Engineer: The target is the YlxR domain-containing protein from the Terrabacteria group: MPKPRKVPMRMCVGCRTRADKRSLLRVVRTPAQEVILDPTGKKAGRGAYICPRVECLRKALKSRALERALGVSLTPEVVAGLEASLARDGDDEQSL

The starting antibody Fv, with heavy (HC) and light (LC) chains each numbered sequentially, is: VH: QITLKESGPTLVKPTQTLTLTCTVSGFSLSRYNVHWIRQPPGKALEWLGVIEPDGDISYNAAFMSRLTITKDNSKNQVVLTMNNMDPVDTATYYCARDGYVSDALGYWGQGTLVTVSS VL: DIQMTQSPSSLSASVGDRVTITCKASQDIIYFAAWYQQKPGKAPKLLIYDARKRATGVPDRFSGSGYGTDFTFTISSLQPEDIATYFCQQDFSDPWTFGQGTKLEIK

Backbone model:
């Protein structure tokens, strides 16, 4: 049988877990200097990967890992947009 | 339903070791962080440290040479040990739980005043 | 360590007044700020987390805002039961640090 294709692995900049690239969410700084989600992985620009969970986004923000990976400071609007895109897994804001 | 309660001695002498126990109810120590915080009379809150579900610990560097936090998940207990107590360590000591996602401290014990004097 | 500098240190206001307390972080903490109420002899009570979100059961008159280093806590219409000390806190990086508090009194 032919060997399976090697699956590209990437590291979540939040939790630092290595996983299949397709199971991670790419955040990209476009040539226009916008920071947006890249669900297809096809957008041009400098990218970083996070698990598609709000916890990993929060870790990446607190460690500054997302800003370092993208080479840019994040605005309140960008951070709010990223958080909103991930909120569906955890609708509870505090989960008290 | 969710409760935390600090217990232990209320008076210690200088140089003695303080041991406080936080007994929790309504949540599992295998799922939530528990923090220790103290408040000297009339002063700001001071964070001492946190123990995580898997047993990982972070200490405030200002106290870490004297401070140990442990837990027993099956007993619902988190234990604070602070060596070499000094009168400046007189404070109300609290244990608190954060949120599942947020690190904000949503649940607090009632606190216990520990007085350090000769 | 990140310092949280609170202003004012004390405040006197009348029932029904709008009260504003500010907190400045010594470093950018994004939105990772919380506000607590503490009454004499009691543990702190979480009111606001993530700069603007109210904790469960907290009345609508309490609100928060801010991003980066400058944070604001507001009571829209002061009630007699709001006599307390209020603290800001950062939960961006350990050690978690608290403001020195604002003692709120009713005129």
């Amino acid at each position: 049988m032919p060997k399976p294709r090697k699956v590209p692995m990437r590291m979540c900049v939040g939790c630092r877990t290595r996983a299949d690239k397709r199971s991670l969410l790419r955040v990209v700084r476009t040539p226009a200097q916008e920071v947006i989600l890249d669900p297809t992985g096809k957008k041009a620009g400098r990218g970083a990967y996070i698990c598609p969970r709000v916890e990993c986004l929060r870790k990446a923000l607190k460690s500054r890992a997302l800003e370092r990976a993208l080479g840019v400071s994040l605005t309140p609007e960008v951070v709010a947009g990223l958080e909103a895109s991930l909120a569906r897994d955890g609708d509870d804001e505090q989960s008290l | 339903q969710i409760t935390l309660k600090e217990s232990g001695p209320t008076l210690v002498k200088p140089t003695q070791t303080l041991t406080l126990t936080c007994t929790v109810s309504g949540f599992s120590l295998s799922r939530y962080n528990v923090h220790w915080i103290r408040q000297p009379p009339g002063k700001a809150l001071e964070w001492l440290g946190v123990i995580e579900p898997d047993g990982d610990i972070s200490y405030n560097a200002a106290f870490m040479s004297r401070l140990t936090i442990t837990k027993d998940n099956s007993k619902n207990q988190v234990v604070l040990t602070m060596n070499n107590m000094d009168p400046v360590d007189t404070a109300t000591y609290y244990c608190a739980r954060d949120g599942y996602v947020s690190d904000a401290l949503g649940y607090w014990g009632q606190g216990t005043l520990v007085t350090v004097s000769s | 360590d990140i310092q949280m500098t609170q202003s004012p240190s004390s405040l006197s206001a009348s029932v029904g007044d709008r009260v504003t307390i500010t907190c400045k972080a010594s470093q950018d903490i994004i939105y990772f700020a919380a506000w607590y109420q503490q009454k004499p002899g009691k543990a702190p009570k979480l009111l606001i987390y993530d700069a603007r979100k109210r904790a469960t059961g907290v009345p609508d008159r309490f609100s928060g805002s801010g991003y980066g280093t400058d944070f604001t806590f507001t009571i829209s219409s002061l009630q007699p039961e709001d006599i307390a000390t209020y603290f800001c806190q950062q939960d961006f990086s350990d050690p978690w640090t608290f403001g020195q508090g604002t003692k709120l009194e009713i005129k």

Analyst: Every structure and effect on binding here is a model's prediction, with nothing measured in the lab.

Engineer: What happens with methionine in place of HC Ser102 and tyrosine in place of LC Asp50?

Analyst: The serine hydrogen-bonds to target Gln94, while the aspartate forms a salt bridge with target Arg58 and sits near the like-charged Glu83. The mutant ranks lower than the starting design, which stays the baseline. It has no reliable pose. Losing polar contacts may matter, but this pair cannot tell us which mutation is responsible.

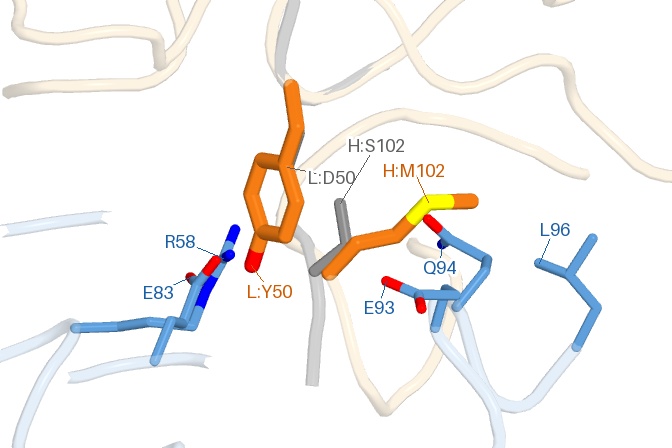
Tyrosine in place of LC Asp50 and methionine in place of HC Ser102, overlaid on the earlier pose, with old side chains gray, new ones orange and target residues, including Arg58, Glu83 and Gln94, blue. Throughout, dashed lines are the polar contacts of just the one model drawn; the text counts only contacts that most of the models share.

Engineer: How about alanine in place of HC Tyr32 and serine in place of HC Tyr107?

Analyst: HC Tyr32 only grazes target Ser95, and HC Tyr107 has no consistent contact. The pair is predicted to impair binding, so it is dropped. The pose is uncertain, and the old contacts don't explain the loss, though these rings might support the antibody's own loops.

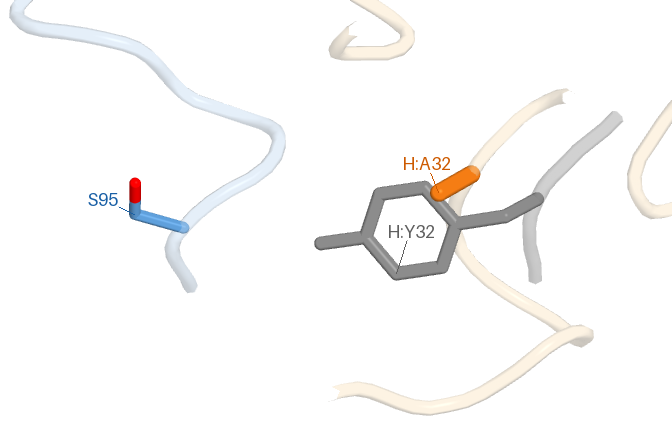
Alanine in place of HC Tyr32, near target Ser95.

Engineer: And glutamate in place of both HC Asp103 and LC Asp91?

Analyst: Both engage target Lys62, the first through a salt bridge and the second through a backbone hydrogen bond. By the model, this mutant is far less likely to bind, and the aspartates stay. No dependable pose emerges. Since the charges are unchanged, the extra length of one or both side chains probably fits poorly around that lysine.

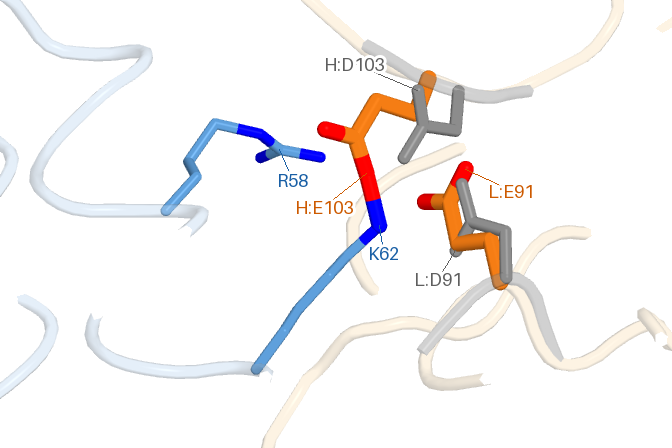
Glutamate in place of HC Asp103 and LC Asp91, with target Arg58 and Lys62.

Engineer: What does tyrosine in place of HC Asp98 do?

Analyst: This CDR-H3 aspartate makes no lasting contact with the target. Its replacement ranks far lower and is discarded. With no trustworthy pose, I can only infer that the added bulk or lost charge disturbs the loop carrying HC Asp103.

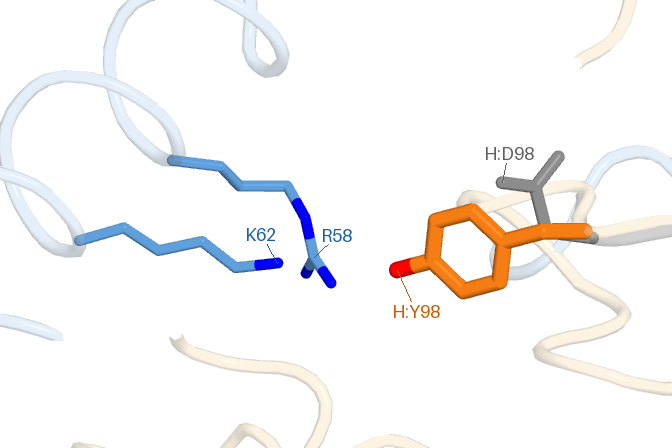
Tyrosine in place of HC Asp98, overlaid on the earlier pose, with target Arg58 and Lys62.

Engineer: Suppose we put serine in place of HC Tyr100 and glutamate in place of LC Asp28?

Analyst: The tyrosine brushes target Glu55, Gln94 and Ser95. The aspartate lies against target Arg64, making a salt bridge and a backbone hydrogen bond. The ranking hardly moves, so the baseline stands.

The serine hydrogen-bonds to the backbone of target Asp91 and rests on target Glu93, while HC Tyr107 now meets target Ser95. The glutamate keeps the packing and hydrogen bond but loses the salt bridge. Gains and losses may cancel.

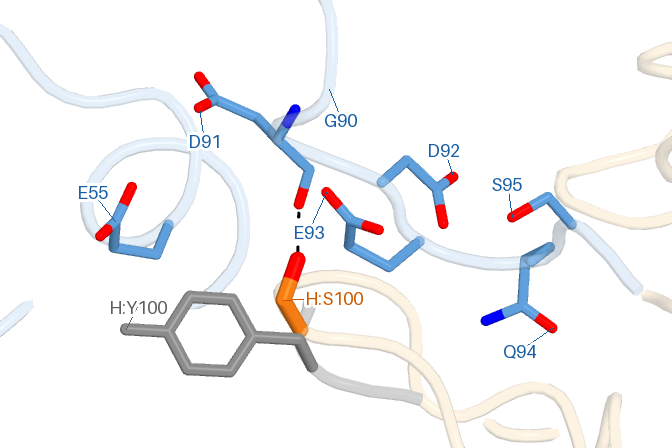
Serine in place of HC Tyr100, with target Glu55 and Gly90 through Ser95.

Engineer: What about asparagine in place of HC Tyr100, with tryptophan in place of LC Phe32?

Analyst: The tyrosine has just those glancing contacts, whereas the CDR-L1 phenylalanine nestles against target Arg58, Leu61 and Lys62. Binding is predicted to suffer greatly, and neither mutation is kept. The model cannot place the mutant reliably. Tryptophan may be too large for that site, although the asparagine could contribute.

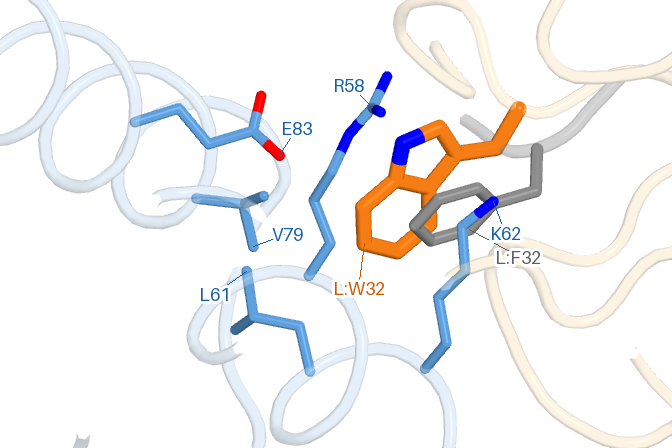
Tryptophan in place of LC Phe32, with target Arg58, Leu61 and Lys62.

Engineer: And lysine in place of HC Tyr100?

Analyst: That removes the same ring from beside target Glu55, Gln94 and Ser95. The mutant ranks higher and becomes the baseline. The lysine only skims target Glu55, and LC Leu46 gains contact with target Leu96. A positive charge plausibly suits this acidic neighborhood, though no salt bridge appears.

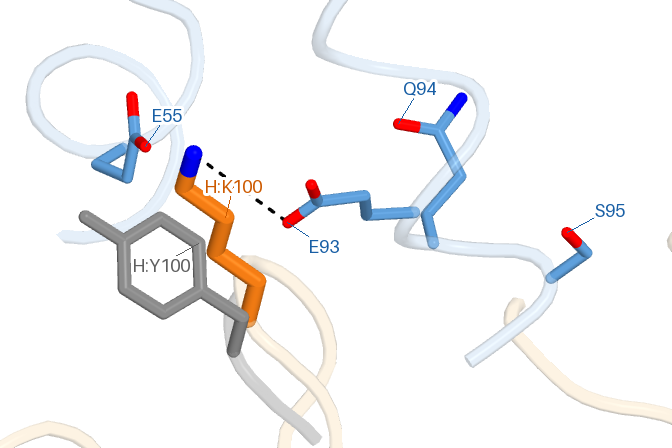
Lysine in place of HC Tyr100, with target Glu55, Glu93, Gln94 and Ser95.

Engineer: What comes of valine in place of HC Tyr107 and glutamate in place of LC Phe92?

Analyst: The tyrosine has no regular target partner, and the CDR-L3 phenylalanine leans on target Lys62. This mutant ranks far lower and is set aside. Its pose is unresolved. An acid might attract lysine, but probably cannot replace a ring against its hydrocarbon stem. HC Tyr107 has now changed in two losing pairs, so it may matter too.

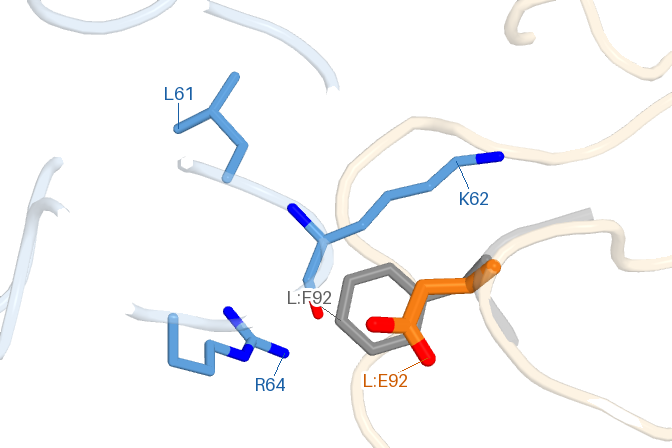
Glutamate in place of LC Phe92, with target Leu61, Lys62 and Arg64.

Engineer: How do asparagine in place of HC Asp56 and leucine in place of HC Gly106 fare?

Analyst: The CDR-H2 aspartate has no stable contact, and the CDR-H3 glycine just reaches target Leu96. Together the mutations are predicted to improve binding, and both join the baseline. The leucine packs against target Leu96, while the asparagine remains unengaged. Added hydrophobic contact is a reasonable explanation, but neither mutation is isolated here.

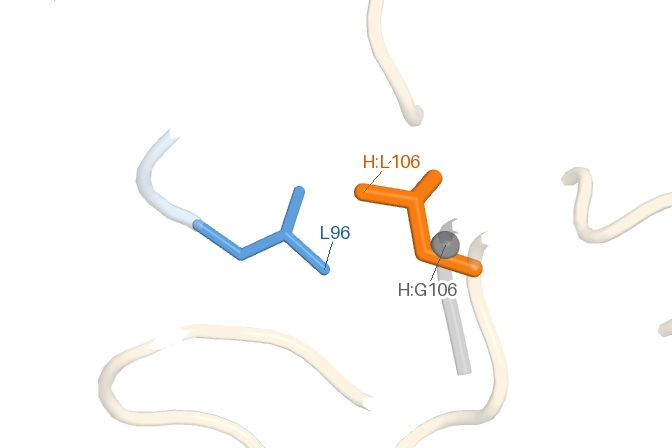
Leucine in place of HC Gly106, with target Leu96.

Engineer: What about tyrosine in place of LC Asp50, this time alone?

Analyst: That gives up the salt bridge to target Arg58 and removes a negative charge near target Glu83. It ranks about level with the baseline and is not adopted.

The tyrosine packs against target Val79 and Glu83, hydrogen-bonding to the latter, and the pose shifts. HC Lys100 gains contacts with target Arg58, Ala87 and Asp91, but HC Val101 leaves target Val54 and Arg58, and HC Leu106 leaves target Leu96. This looks like an even trade. It casts suspicion on the earlier methionine at HC 102, although the baseline differs.

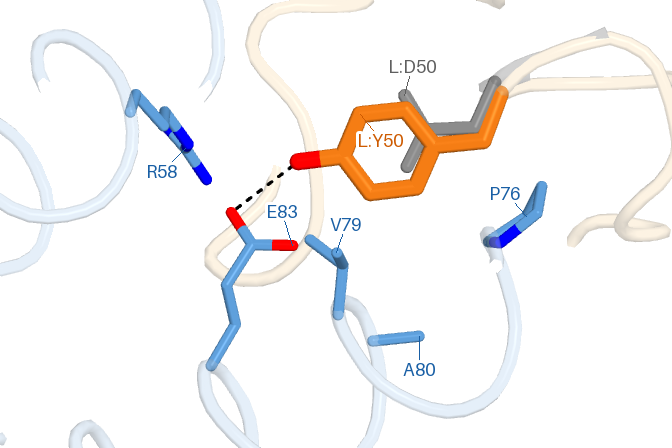
Tyrosine in place of LC Asp50, with the old binder overlaid on the new pose near target Arg58, Val79 and Glu83.

Engineer: And methionine in place of LC Phe32, plus asparagine in place of LC Tyr49?

Analyst: The phenylalanine covers target Arg58, Leu61 and Lys62, and the framework tyrosine now rests on target Leu96. The model finds binding much less likely, so both rings stay. No clear pose results. Lost aromatic packing at either site could be the cause.

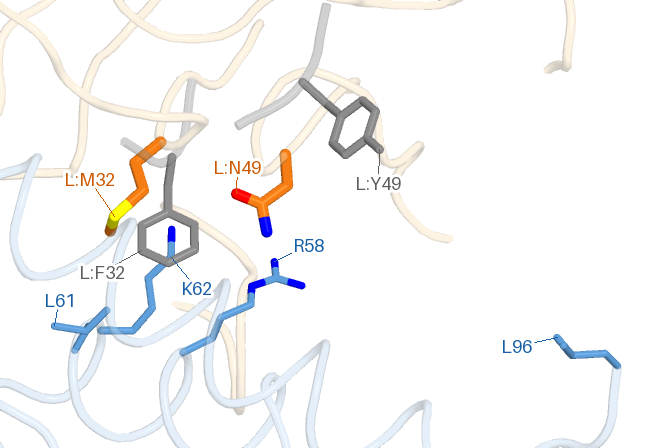
Methionine in place of LC Phe32 and asparagine in place of LC Tyr49, with target Arg58, Leu61, Lys62 and Leu96.

Engineer: What does serine in place of HC Arg31 do?

Analyst: This CDR-H1 arginine has no persistent target contact. Predicted binding is essentially unchanged, and the baseline holds. The serine finds no partner either, suggesting the position contributes little. Elsewhere, LC Asp28 loses its packing against target Arg64.

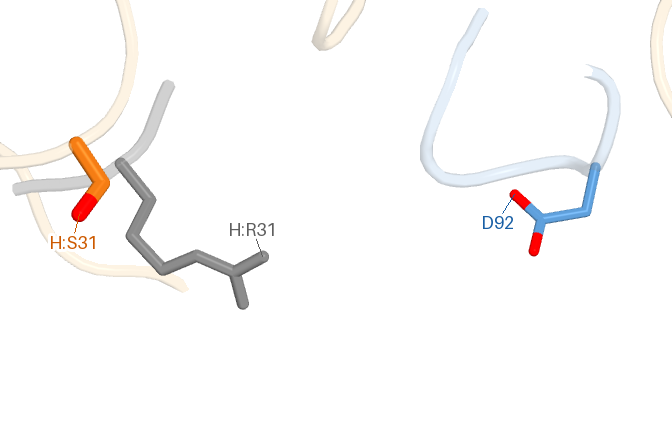
Serine in place of HC Arg31, with target Asp92.

Engineer: How about isoleucine in place of HC Val101 and lysine in place of LC Tyr31?

Analyst: The valine sits against target Val54, Glu55 and Arg58. The tyrosine contacts target Val79 and Glu83, hydrogen-bonding to the glutamate. This mutant ranks higher, and both mutations carry forward.

Isoleucine keeps the valine's contacts and adds target Ser95. Lysine still touches target Val79 and forms a salt bridge with Glu83, though it approaches the like-charged target Arg58. LC Asp28 loses packing against target Arg64. The fuller side chain, the new charge pair or both may outweigh those costs.

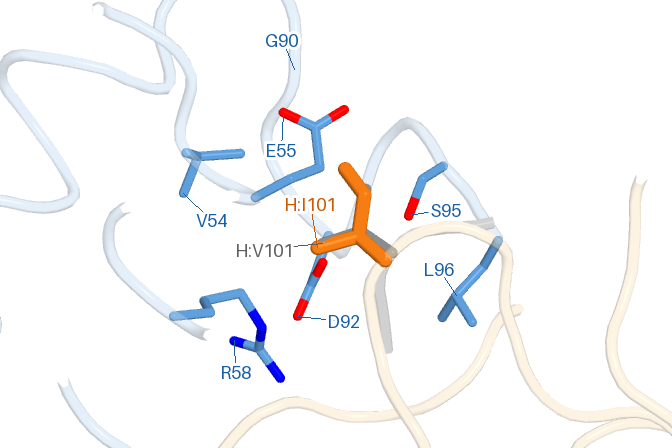
Isoleucine in place of HC Val101, with target Val54, Glu55, Arg58 and Ser95.

Engineer: What happens with arginine in place of LC Lys31 and glutamate in place of LC Phe32?

Analyst: The lysine engages target Val79 and Glu83, next to the phenylalanine on target Arg58, Leu61 and Lys62. The pair is predicted to impair binding severely and is rejected. There is no credible pose to inspect. Every mutant replacing LC Phe32 ranks far lower, which suggests its ring fits particularly well, but each also carries another mutation.

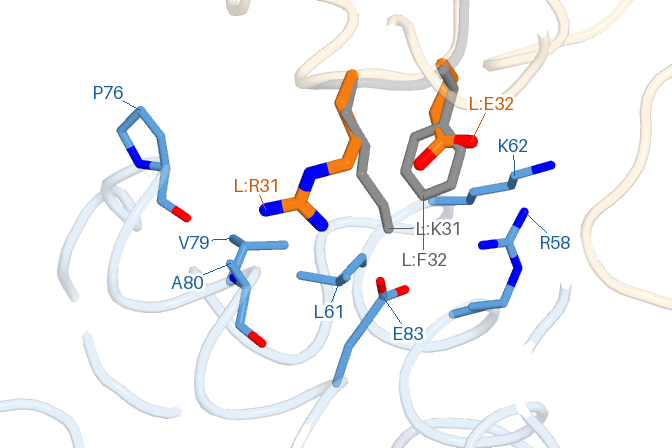
Arginine in place of LC Lys31 and glutamate in place of LC Phe32, overlaid on the earlier pose, with target Arg58, Leu61, Lys62 and Glu83.

Engineer: And threonine in place of LC Arg52, with tyrosine in place of LC Asp94?

Analyst: Neither the CDR-L2 arginine nor the CDR-L3 aspartate holds a target contact. By the model, the mutant is more likely to bind, so it becomes the baseline. The new residues make no steady contacts either, leaving the gain unexplained.

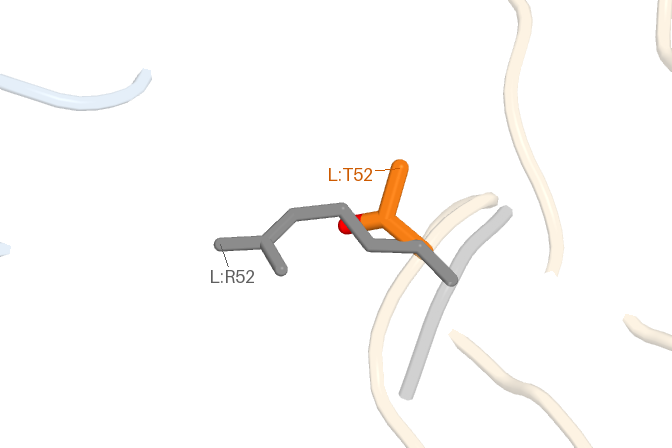
Threonine in place of LC Arg52, with no target residue near enough to draw.

Engineer: What about valine in place of HC Leu106?

Analyst: In this baseline, the leucine only grazes target Glu93. The mutant ranks about the same, so leucine stays. Valine lightly touches target Gln94 and Ser95, and with such marginal contacts the size difference probably matters little.

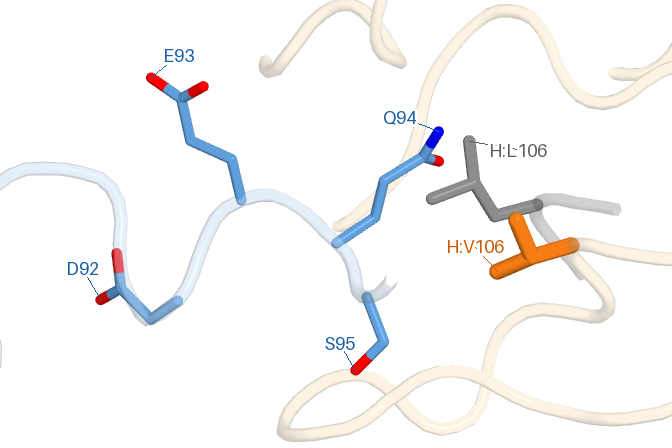
Valine in place of HC Leu106, with target Asp92 through Ser95.

Engineer: Which design is best overall?

Analyst: The current baseline, with HC Asn56, Lys100, Ile101 and Leu106, and LC Lys31, Thr52 and Tyr94. It ranks far higher than the start, and its interface is predicted with confidence: VH: QITLKESGPTLVKPTQTLTLTCTVSGFSLSRYNVHWIRQPPGKALEWLGVIEPDGNISYNAAFMSRLTITKDNSKNQVVLTMNNMDPVDTATYYCARDGKISDALLYWGQGTLVTVSS VL: DIQMTQSPSSLSASVGDRVTITCKASQDIIKFAAWYQQKPGKAPKLLIYDATKRATGVPDRFSGSGYGTDFTFTISSLQPEDIATYFCQQDFSYPWTFGQGTKLEIK

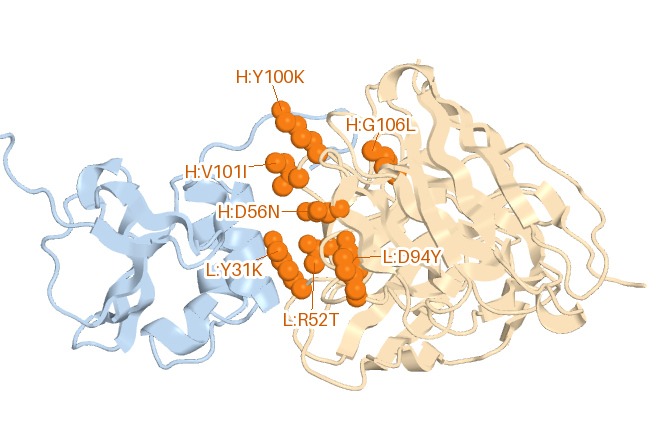
The whole final complex, with the target pale blue, the binder pale orange and side chains that differ from the start as orange spheres.

Engineer: So what does this target want from a binder?

Analyst: The predictions favor aromatic and aliphatic packing bordered by complementary charges. LC Phe32 covers target Arg58, Leu61 and Lys62, LC Ile30 meets target Leu61, and LC Phe92 lies against target Lys62 and Arg64. The branched HC Ile101 packs against target Val54, Glu55 and Arg58. Framework LC Tyr67 rests on target Thr75, Pro76 and Val79 and hydrogen-bonds to the backbone of target Leu74.

Short acids suit the target's basic residues: HC Asp103 and LC Asp91 pair with its Lys62, LC Asp28 with its Arg64, and LC Asp50, where tyrosine is also tolerated, with its Arg58. LC Lys31 and Lys53 pair with target Glu83, and lysine at HC 100 is the only gain shown by a single mutation.

The predictions argue against replacing HC Asp98 with tyrosine and against lengthening both aspartates around target Lys62. On the evidence of paired mutations, they also disfavor giving up the phenylalanines at LC 32 and 92.